Substitutions in a minibinder against a Streptomyces ANTAR domain-containing protein

The target is an ANTAR domain-containing protein from Streptomyces, possibly a single domain of it, with the sequence: MISRIVDTAHTLAVRHTEGDHPDLDAARRAALRGLEIDETAEVLYRDWMNIEWGAANTAGVRKAITRLHQIARTYDISLEPVTEQLIDLVLSDRPAPAHRGRN

The site is mostly helical, with some loop, and mixes nonpolar side chains with polar groups. The 93-residue minibinder meets it with helices 1 and 3, and starts as: NYAGRQLNPKELKDLADEFKGIMGDLEDIREEAKDDPAGAIEDLEEAYEELEEIYEAVKNSTDAIGQALAFNSNILMGNARREIARLRALLAQ

Predicted structure:
């Protein structure tokens, strides 16, 4: 039951981003409504991060990541490797010059 | 339609780095558009072509990073096309 709701929310969020005219507000609403039903649904946090990243909404990206970490801590969840990879991707700075070696 | 192929992790990382560079370019172009809308249109068209290349490379990826790049490249392409139309209308008045 709950996993079907999560799958539907994910499908809907993705569909709102497809095509030549993505509707990011609708995509965000779909992901967040799914998280109202299952606040532990890692796939929906990935959707939320992607949507905010595509919207260039740095605050929204940080909010999604912060909430995911709070939920993982509360429920003692180890995040999937794909989720950790996405967090690293969306939080990284612009590409640094390869020869500089900065932190 | 041209079918993409699966990319290895190194290729995906290189595309992710390029994508982040384009995100930065789009921020710079937004500022440029305030003083030079015609130049911003040219730069947006270049960014669009770069995004399209990334999208085509990752659109069928089964890897989560490839899927994220496809997702966001498509969003930014739509935004760039919309902004080009806006700037062209502005210049035509």
């Amino acid at each position: 039951m709950i996993s079907r709701i999560v799958d539907t929310a994910h499908t809907l969020a993705v569909r709102h981003t497809e095509g030549d005219h993505p509707d990011l507000d609708a995509a965000r609403r779909a992901a967040l409504r799914g998280l109202e039903i299952d606040e532990t649904a890692e796939v929906l946090y990935r959707d939320w991060m992607n949507i905010e990243w595509g919207a260039a909404n740095t605050a929204g990206v940080r909010k999604a990541i912060t909430r995911l970490h709070q939920i993982a801590r509360t429920y003692d969840i180890s995040l999937e490797p794909v989720t950790e990879q996405l967090i690293d991707l969306v939080l990284s700075d612009r590409p640094a010059p390869a020869h500089r070696g900065r932190n | 339609n041209y079918a993409g192929r699966q990319l290895n992790p190194k290729e995906l990382k290189d595309l992710a780095d390029e994508f982040k560079g384009i995100m930065g370019d789009l921020e710079d172009i937004r500022e440029e558009a305030k003083d030079d809308p015609a130049g911003a249109i040219e730069d947006l068209e270049e960014a669009y072509e770069e995004l399209e290349e990334i999208y085509e490379a990752v659109k069928n990826s089964t890897d989560a990073i490839g899927q994220a790049l496809a997702f966001n490249s498509n969003i930014l392409m739509g935004n760039a096309r919309r902004e080009i139309a806006r700037l062209r209308a502005l210049l035509a008045q």

All structures and effects on binding described here come from computational prediction, not from laboratory measurement. Substitutions are always in the binder, and each round is compared with the best design so far.

Round 1 makes A16Q+F19W in helix 1, where A16 grazes target L89 and F19 rests against target W53. When the pair is modeled, the complex is destabilized. No reliable binding arrangement emerges. The larger side chains may crowd the interface, though neither can be singled out.

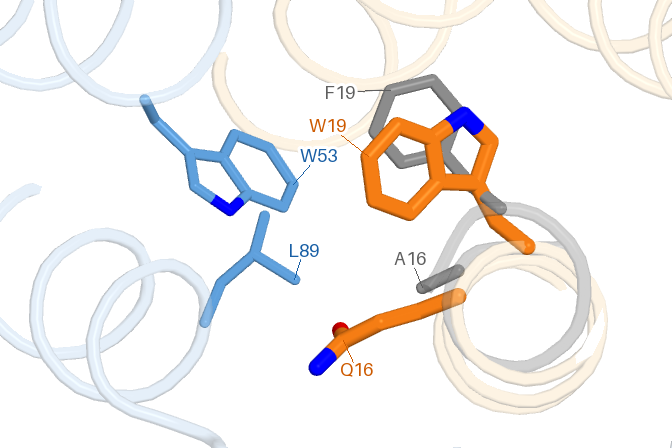
A16Q+F19W near target W53 and L89, with old side chains gray, new ones orange and target residues blue. These views use one predicted model apiece and draw its polar contacts as dashes; the text goes by what most predictions agree on, which may be fewer bonds.

Round 2 tries K20I+I75M. In helix 1, K20 touches target L89 and P95 and hydrogen-bonds to S92 and the L89 backbone; in helix 3, I75 sits against target T17, P22, L24 and G54. Introduced into the starting design, the pair produces a predicted loss in binding. The binder's placement becomes uncertain, perhaps through loss of lysine's hydrogen bonds, isoleucine's branched shape, or both.

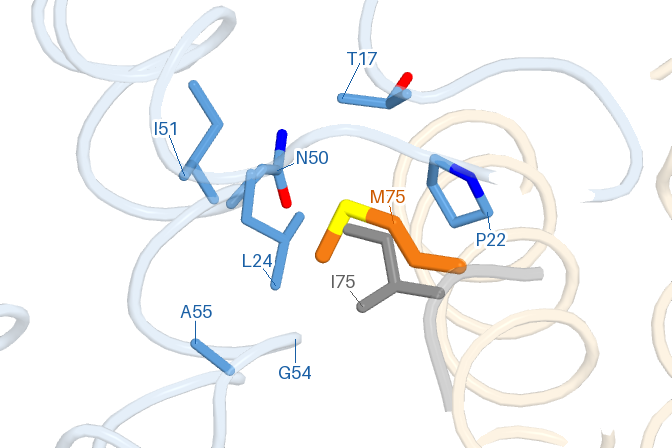
I75M among target T17, P22, L24 and G54.

Round 3 makes G21Y at a helix 1 glycine that just reaches target P95. According to the model, this likely has little effect on binding, and it is not kept. The tyrosine lies against target R100, a contact that may be too peripheral to matter.

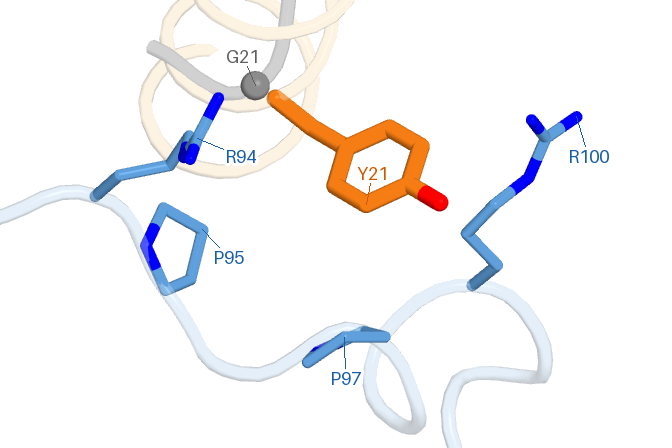
G21Y near target P95 and R100.

Round 4 examines N72L in helix 3, where N72 touches target W53 and hydrogen-bonds to target N50 and the G54 backbone. Predicted binding is diminished. The binder has no dependable position, plausibly because leucine, although similar in size, cannot make either side-chain hydrogen bond.

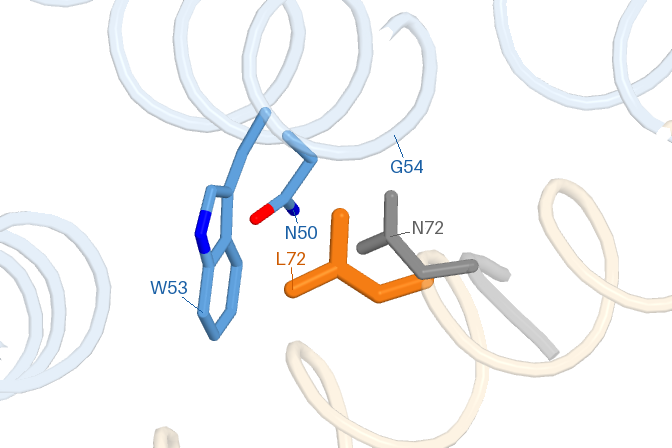
N72L beside target N50, W53 and G54.

Round 5 makes F71M in helix 3, replacing a ring that lies against target V14, T17, N50 and I51. When it is modeled, the complex is greatly stabilized, and F71M is carried forward. Methionine keeps those partners except I51. Its slimmer, flexible chain may fit this patch better than a rigid ring, though the contacts alone do not explain the gain.

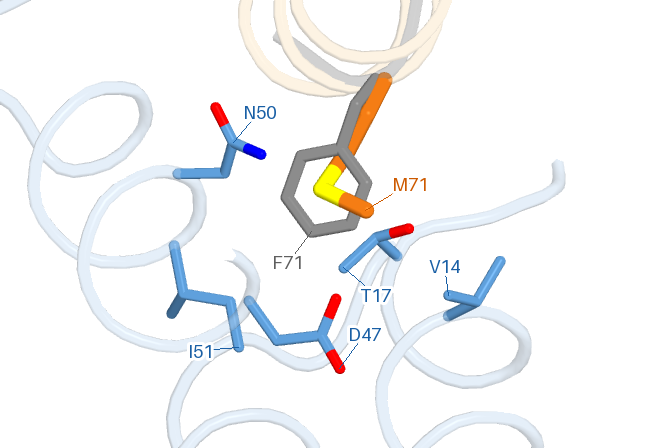
F71M with target V14, T17, N50 and I51.

Round 6 tries E27N+N72H. E27, in helix 1, brushes target R94, while N72 links target N50, W53 and G54. Introduced into the best design so far, the pair produces a large predicted loss. The binder cannot be placed reliably. Histidine may miss asparagine's hydrogen-bond geometry, consistent with round 4, but E27N could also contribute.

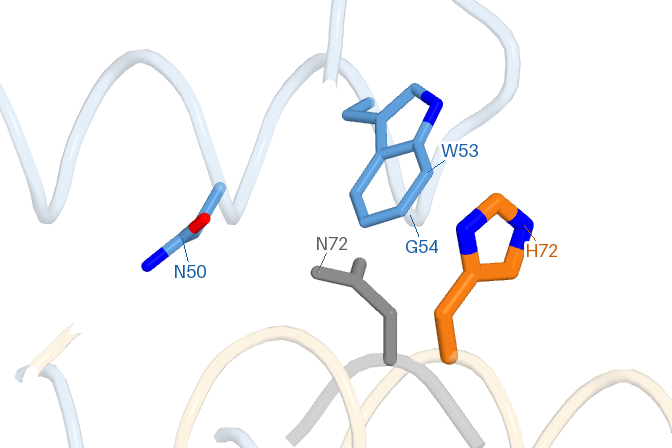
N72H beside target N50, W53 and G54.

Round 7 makes A68H at a helix 3 alanine in light contact with target N50 and L86. The model indicates that this likely diminishes binding. Histidine hydrogen-bonds to target N50 and presses on W53, L86 and L89, but the binder shifts. Its K20 trades target L89 and P95 for a salt bridge to D93, its A64 gains target L86, and its D25 loses a salt bridge to target R100. The ring may be too bulky to fit without displacing its surroundings.

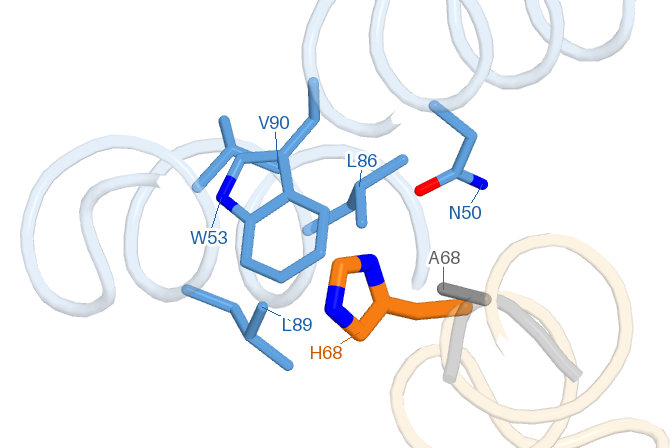
A68H among target N50, W53, L86 and L89.

Round 8 examines M71Y, replacing the methionine against target V14, T17 and N50. Predicted binding is sharply diminished. No well-defined complex results. Both phenylalanine and tyrosine fare worse than methionine, suggesting that this patch accommodates aromatic rings poorly.

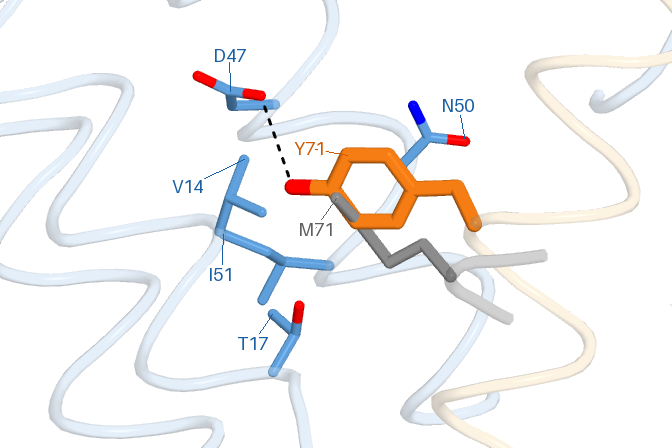
M71Y with target V14, T17 and N50.

Round 9 tries E18W+N74Q. Binder E18, in helix 1, has no persistent partner, while N74, in helix 3, hydrogen-bonds to the backbone of target T17 and G19. When the pair is modeled, the complex is destabilized. Tryptophan reaches target H99, but glutamine only skims target T17, E18 and G19. Its extra methylene probably misaligns the amide, although the two effects are not separated.

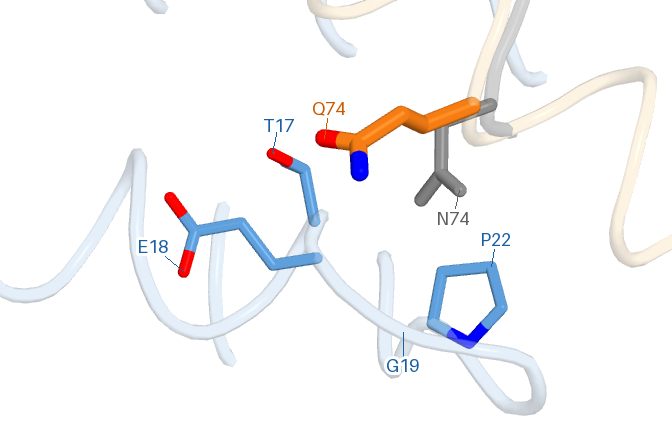
N74Q near target T17, E18 and G19.

Round 10 makes K20W at a lysine now lying along target W53, L89, R94 and P95. Placed in the best design so far, it produces a large loss in computed binding. The binder's position is unresolved. With round 2, this hints that a slender, charged chain suits this spot better than a hydrophobic one.

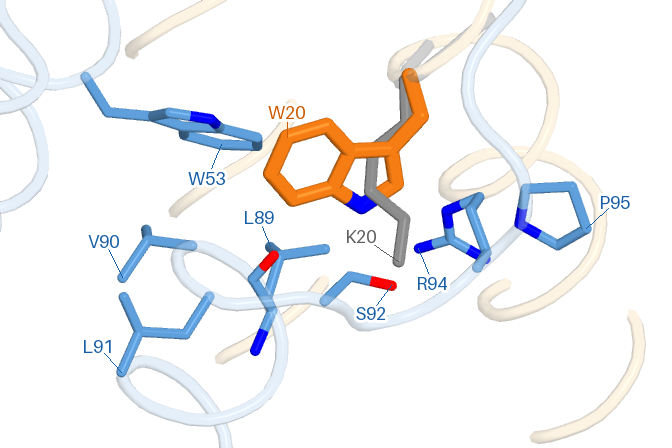
K20W among target W53, L89, R94 and P95.

Round 11 tries M23Y+N79Q. M23, in helix 1, rests on target W53, and N79, in helix 3, scarcely reaches target G54. By the model's account, the pair likely enhances binding, and both are carried forward. Tyrosine still lies against W53 and adds a hydrogen bond to its backbone, while the longer glutamine bonds to the G54 backbone. Binder D28 also gains a salt bridge to target R94. The added polar contacts may explain the gain, but neither substitution can be credited alone.

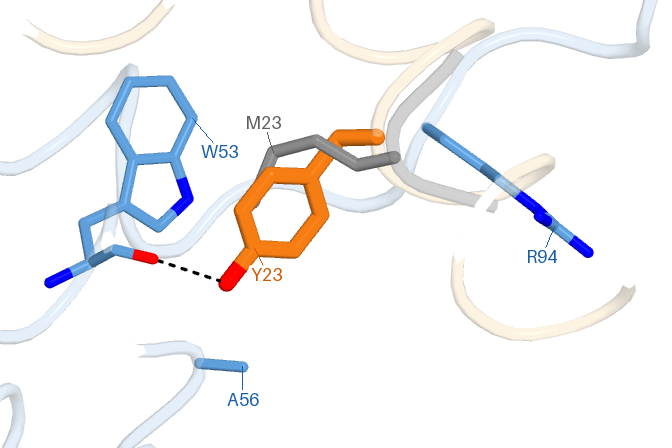
M23Y near target W53, A56 and R94.

Round 12 examines A16V, at the alanine that grazes target L89. Predicted binding is greatly diminished. The binder finds no settled position. Valine's branched side chain may crowd L89 or weaken helix 1, and crowding would also fit round 1.

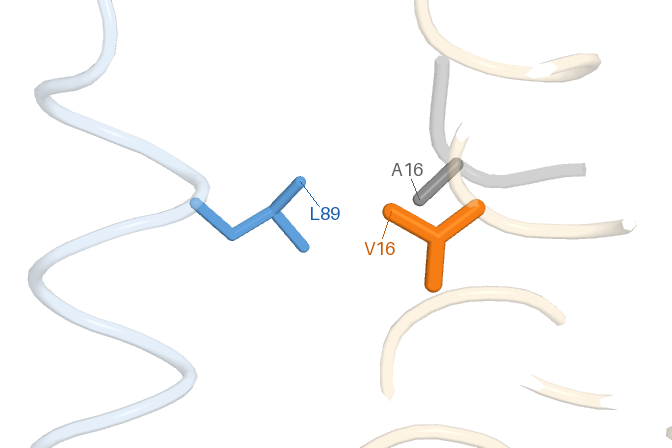
A16V beside target L89.

Round 13 makes L69A at a helix 3 leucine in marginal contact with target L89. When it is modeled, the complex is strongly destabilized. No trustworthy arrangement is found. So slight a contact does not explain this; leucine may instead support the binder's own fold.

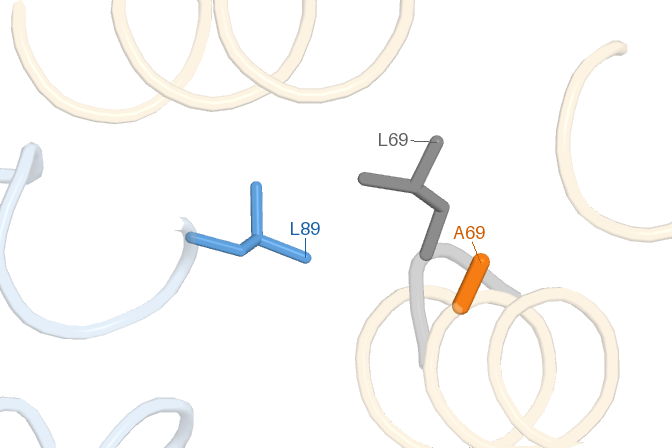
L69A beside target L89.

Round 14 tries A64V+I65M in helix 3, where A64 meets target V82 and I65 meets target Q85 and L86. Introduced together, they produce a large predicted loss in binding. Valine keeps V82, and methionine keeps Q85 but exchanges L86 for L89. This surface may need a close match in shape, which either substitution could disturb.

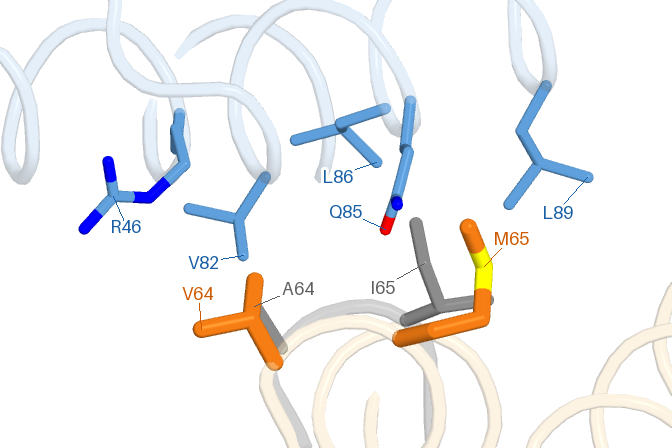
A64V+I65M with target V82, Q85, L86 and L89.

Round 15 makes A68S, returning to the alanine that lightly touches target N50 and L86. The model suggests that this likely enhances binding, and it is carried forward. Serine hydrogen-bonds to N50, although binder K20 loses target R94 and binder D25 loses its salt bridge to target R100. Histidine also bonds to N50, so serine's advantage is probably that it does so with little bulk.

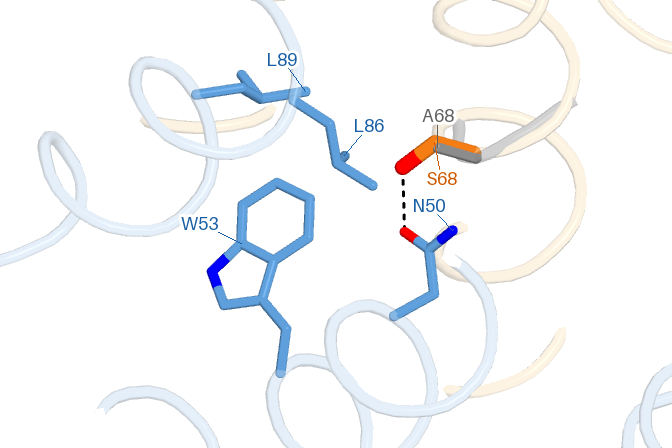
A68S among target N50, W53, L86 and L89.

Round 16 examines Y23A, removing the ring that lies on target W53 and the hydrogen bond to its backbone. Predicted binding is greatly diminished. Alanine merely brushes target R94. Binder A16, K20 and N74 gain target L89, W53 and E18, respectively, while K20 loses target S92 and binder I75 loses target P22. These adjustments apparently cannot replace a large side chain against W53.

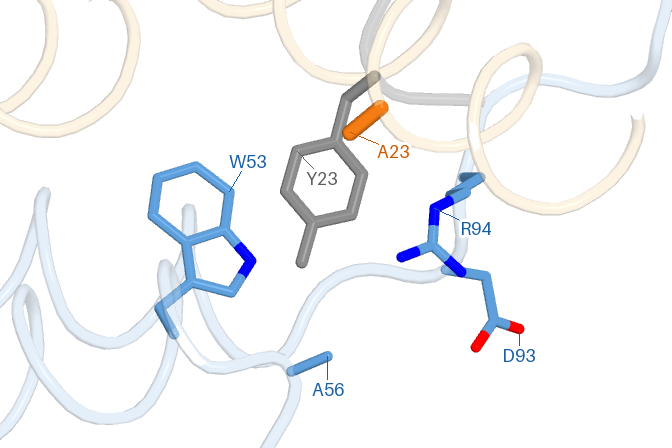
Y23A near target W53 and R94.

Round 17 makes R81M at a helix 3 arginine that only just meets target D20. When it is modeled, the complex is markedly destabilized. Methionine has no lasting target contact. The contacts hardly account for so large an effect, though longer-range attraction between arginine and the acidic D20 may matter.

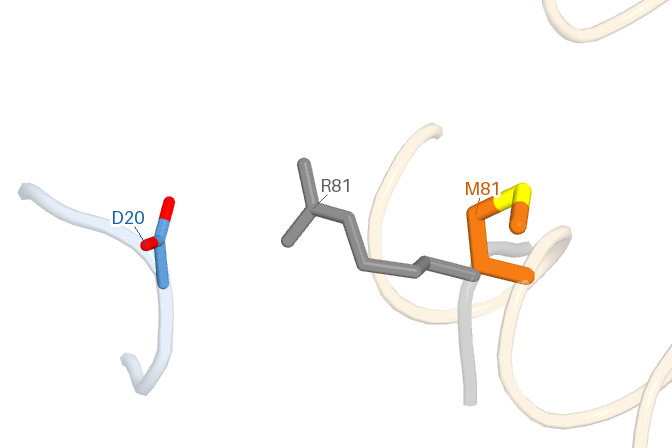
R81M near target D20.

Round 18 makes I65L at the isoleucine against target Q85 and L86. Introduced into the best design so far, it produces a large predicted loss. Leucine holds no consistent contact. Binder N74 gains target E18 but loses its bond to the G19 backbone, and binder R82 bonds to the target D20 backbone. Binder K20 and I75 lose target S92 and P22, respectively. Since leucine and isoleucine are isomers, shape seems decisive, in keeping with round 14.

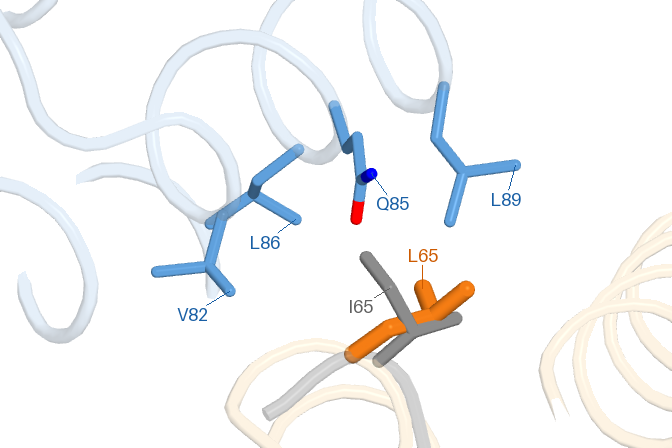
I65L with target V82, Q85, L86 and L89.

The best design overall carries M23Y+A68S+F71M+N79Q and is predicted to bind far better than the starting design, with a confidently modeled interface. Its sequence is: NYAGRQLNPKELKDLADEFKGIYGDLEDIREEAKDDPAGAIEDLEEAYEELEEIYEAVKNSTDAIGQSLAMNSNILMGQARREIARLRALLAQ

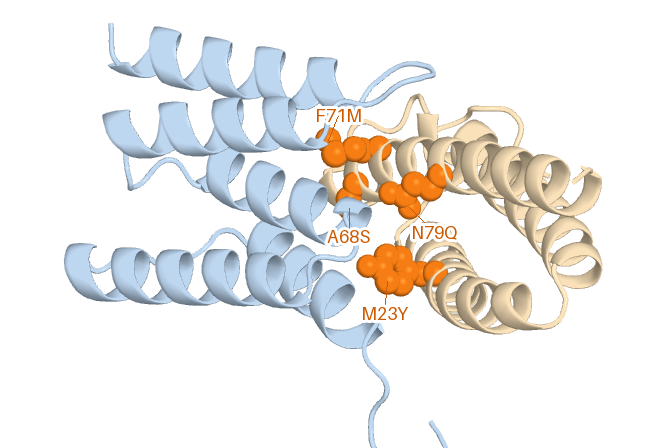
The final complex, with the target pale blue, the binder pale orange and the side chains of M23Y+A68S+F71M+N79Q as orange spheres.

The predictions favor a binder that surrounds target N50, W53 and G54 with well-placed hydrogen bonds. On binder helix 3, this means a small hydroxyl at 68 and asparagine at 72, with glutamine at 79 reaching the G54 backbone. Nearby, flexible M71 and branched I75 cover the surface around target T17, while N74 bonds to the target backbone. Small A64 and branched I65 fit against target V82, Q85 and L86. On helix 1, the favored design sets aromatic F19 and Y23 against target W53, and K20 against target L89 and S92.

The predictions disfavor rings at binder positions 68 and 71, enlargement of A16, hydrophobic replacements for K20 or N72, and truncation of Y23. They also argue for keeping L69 and R81 despite their faint contacts, and for caution with even a conservative change at I65. Overall, they favor side chains whose size and hydrogen-bonding reach match the site over those that simply touch more of it.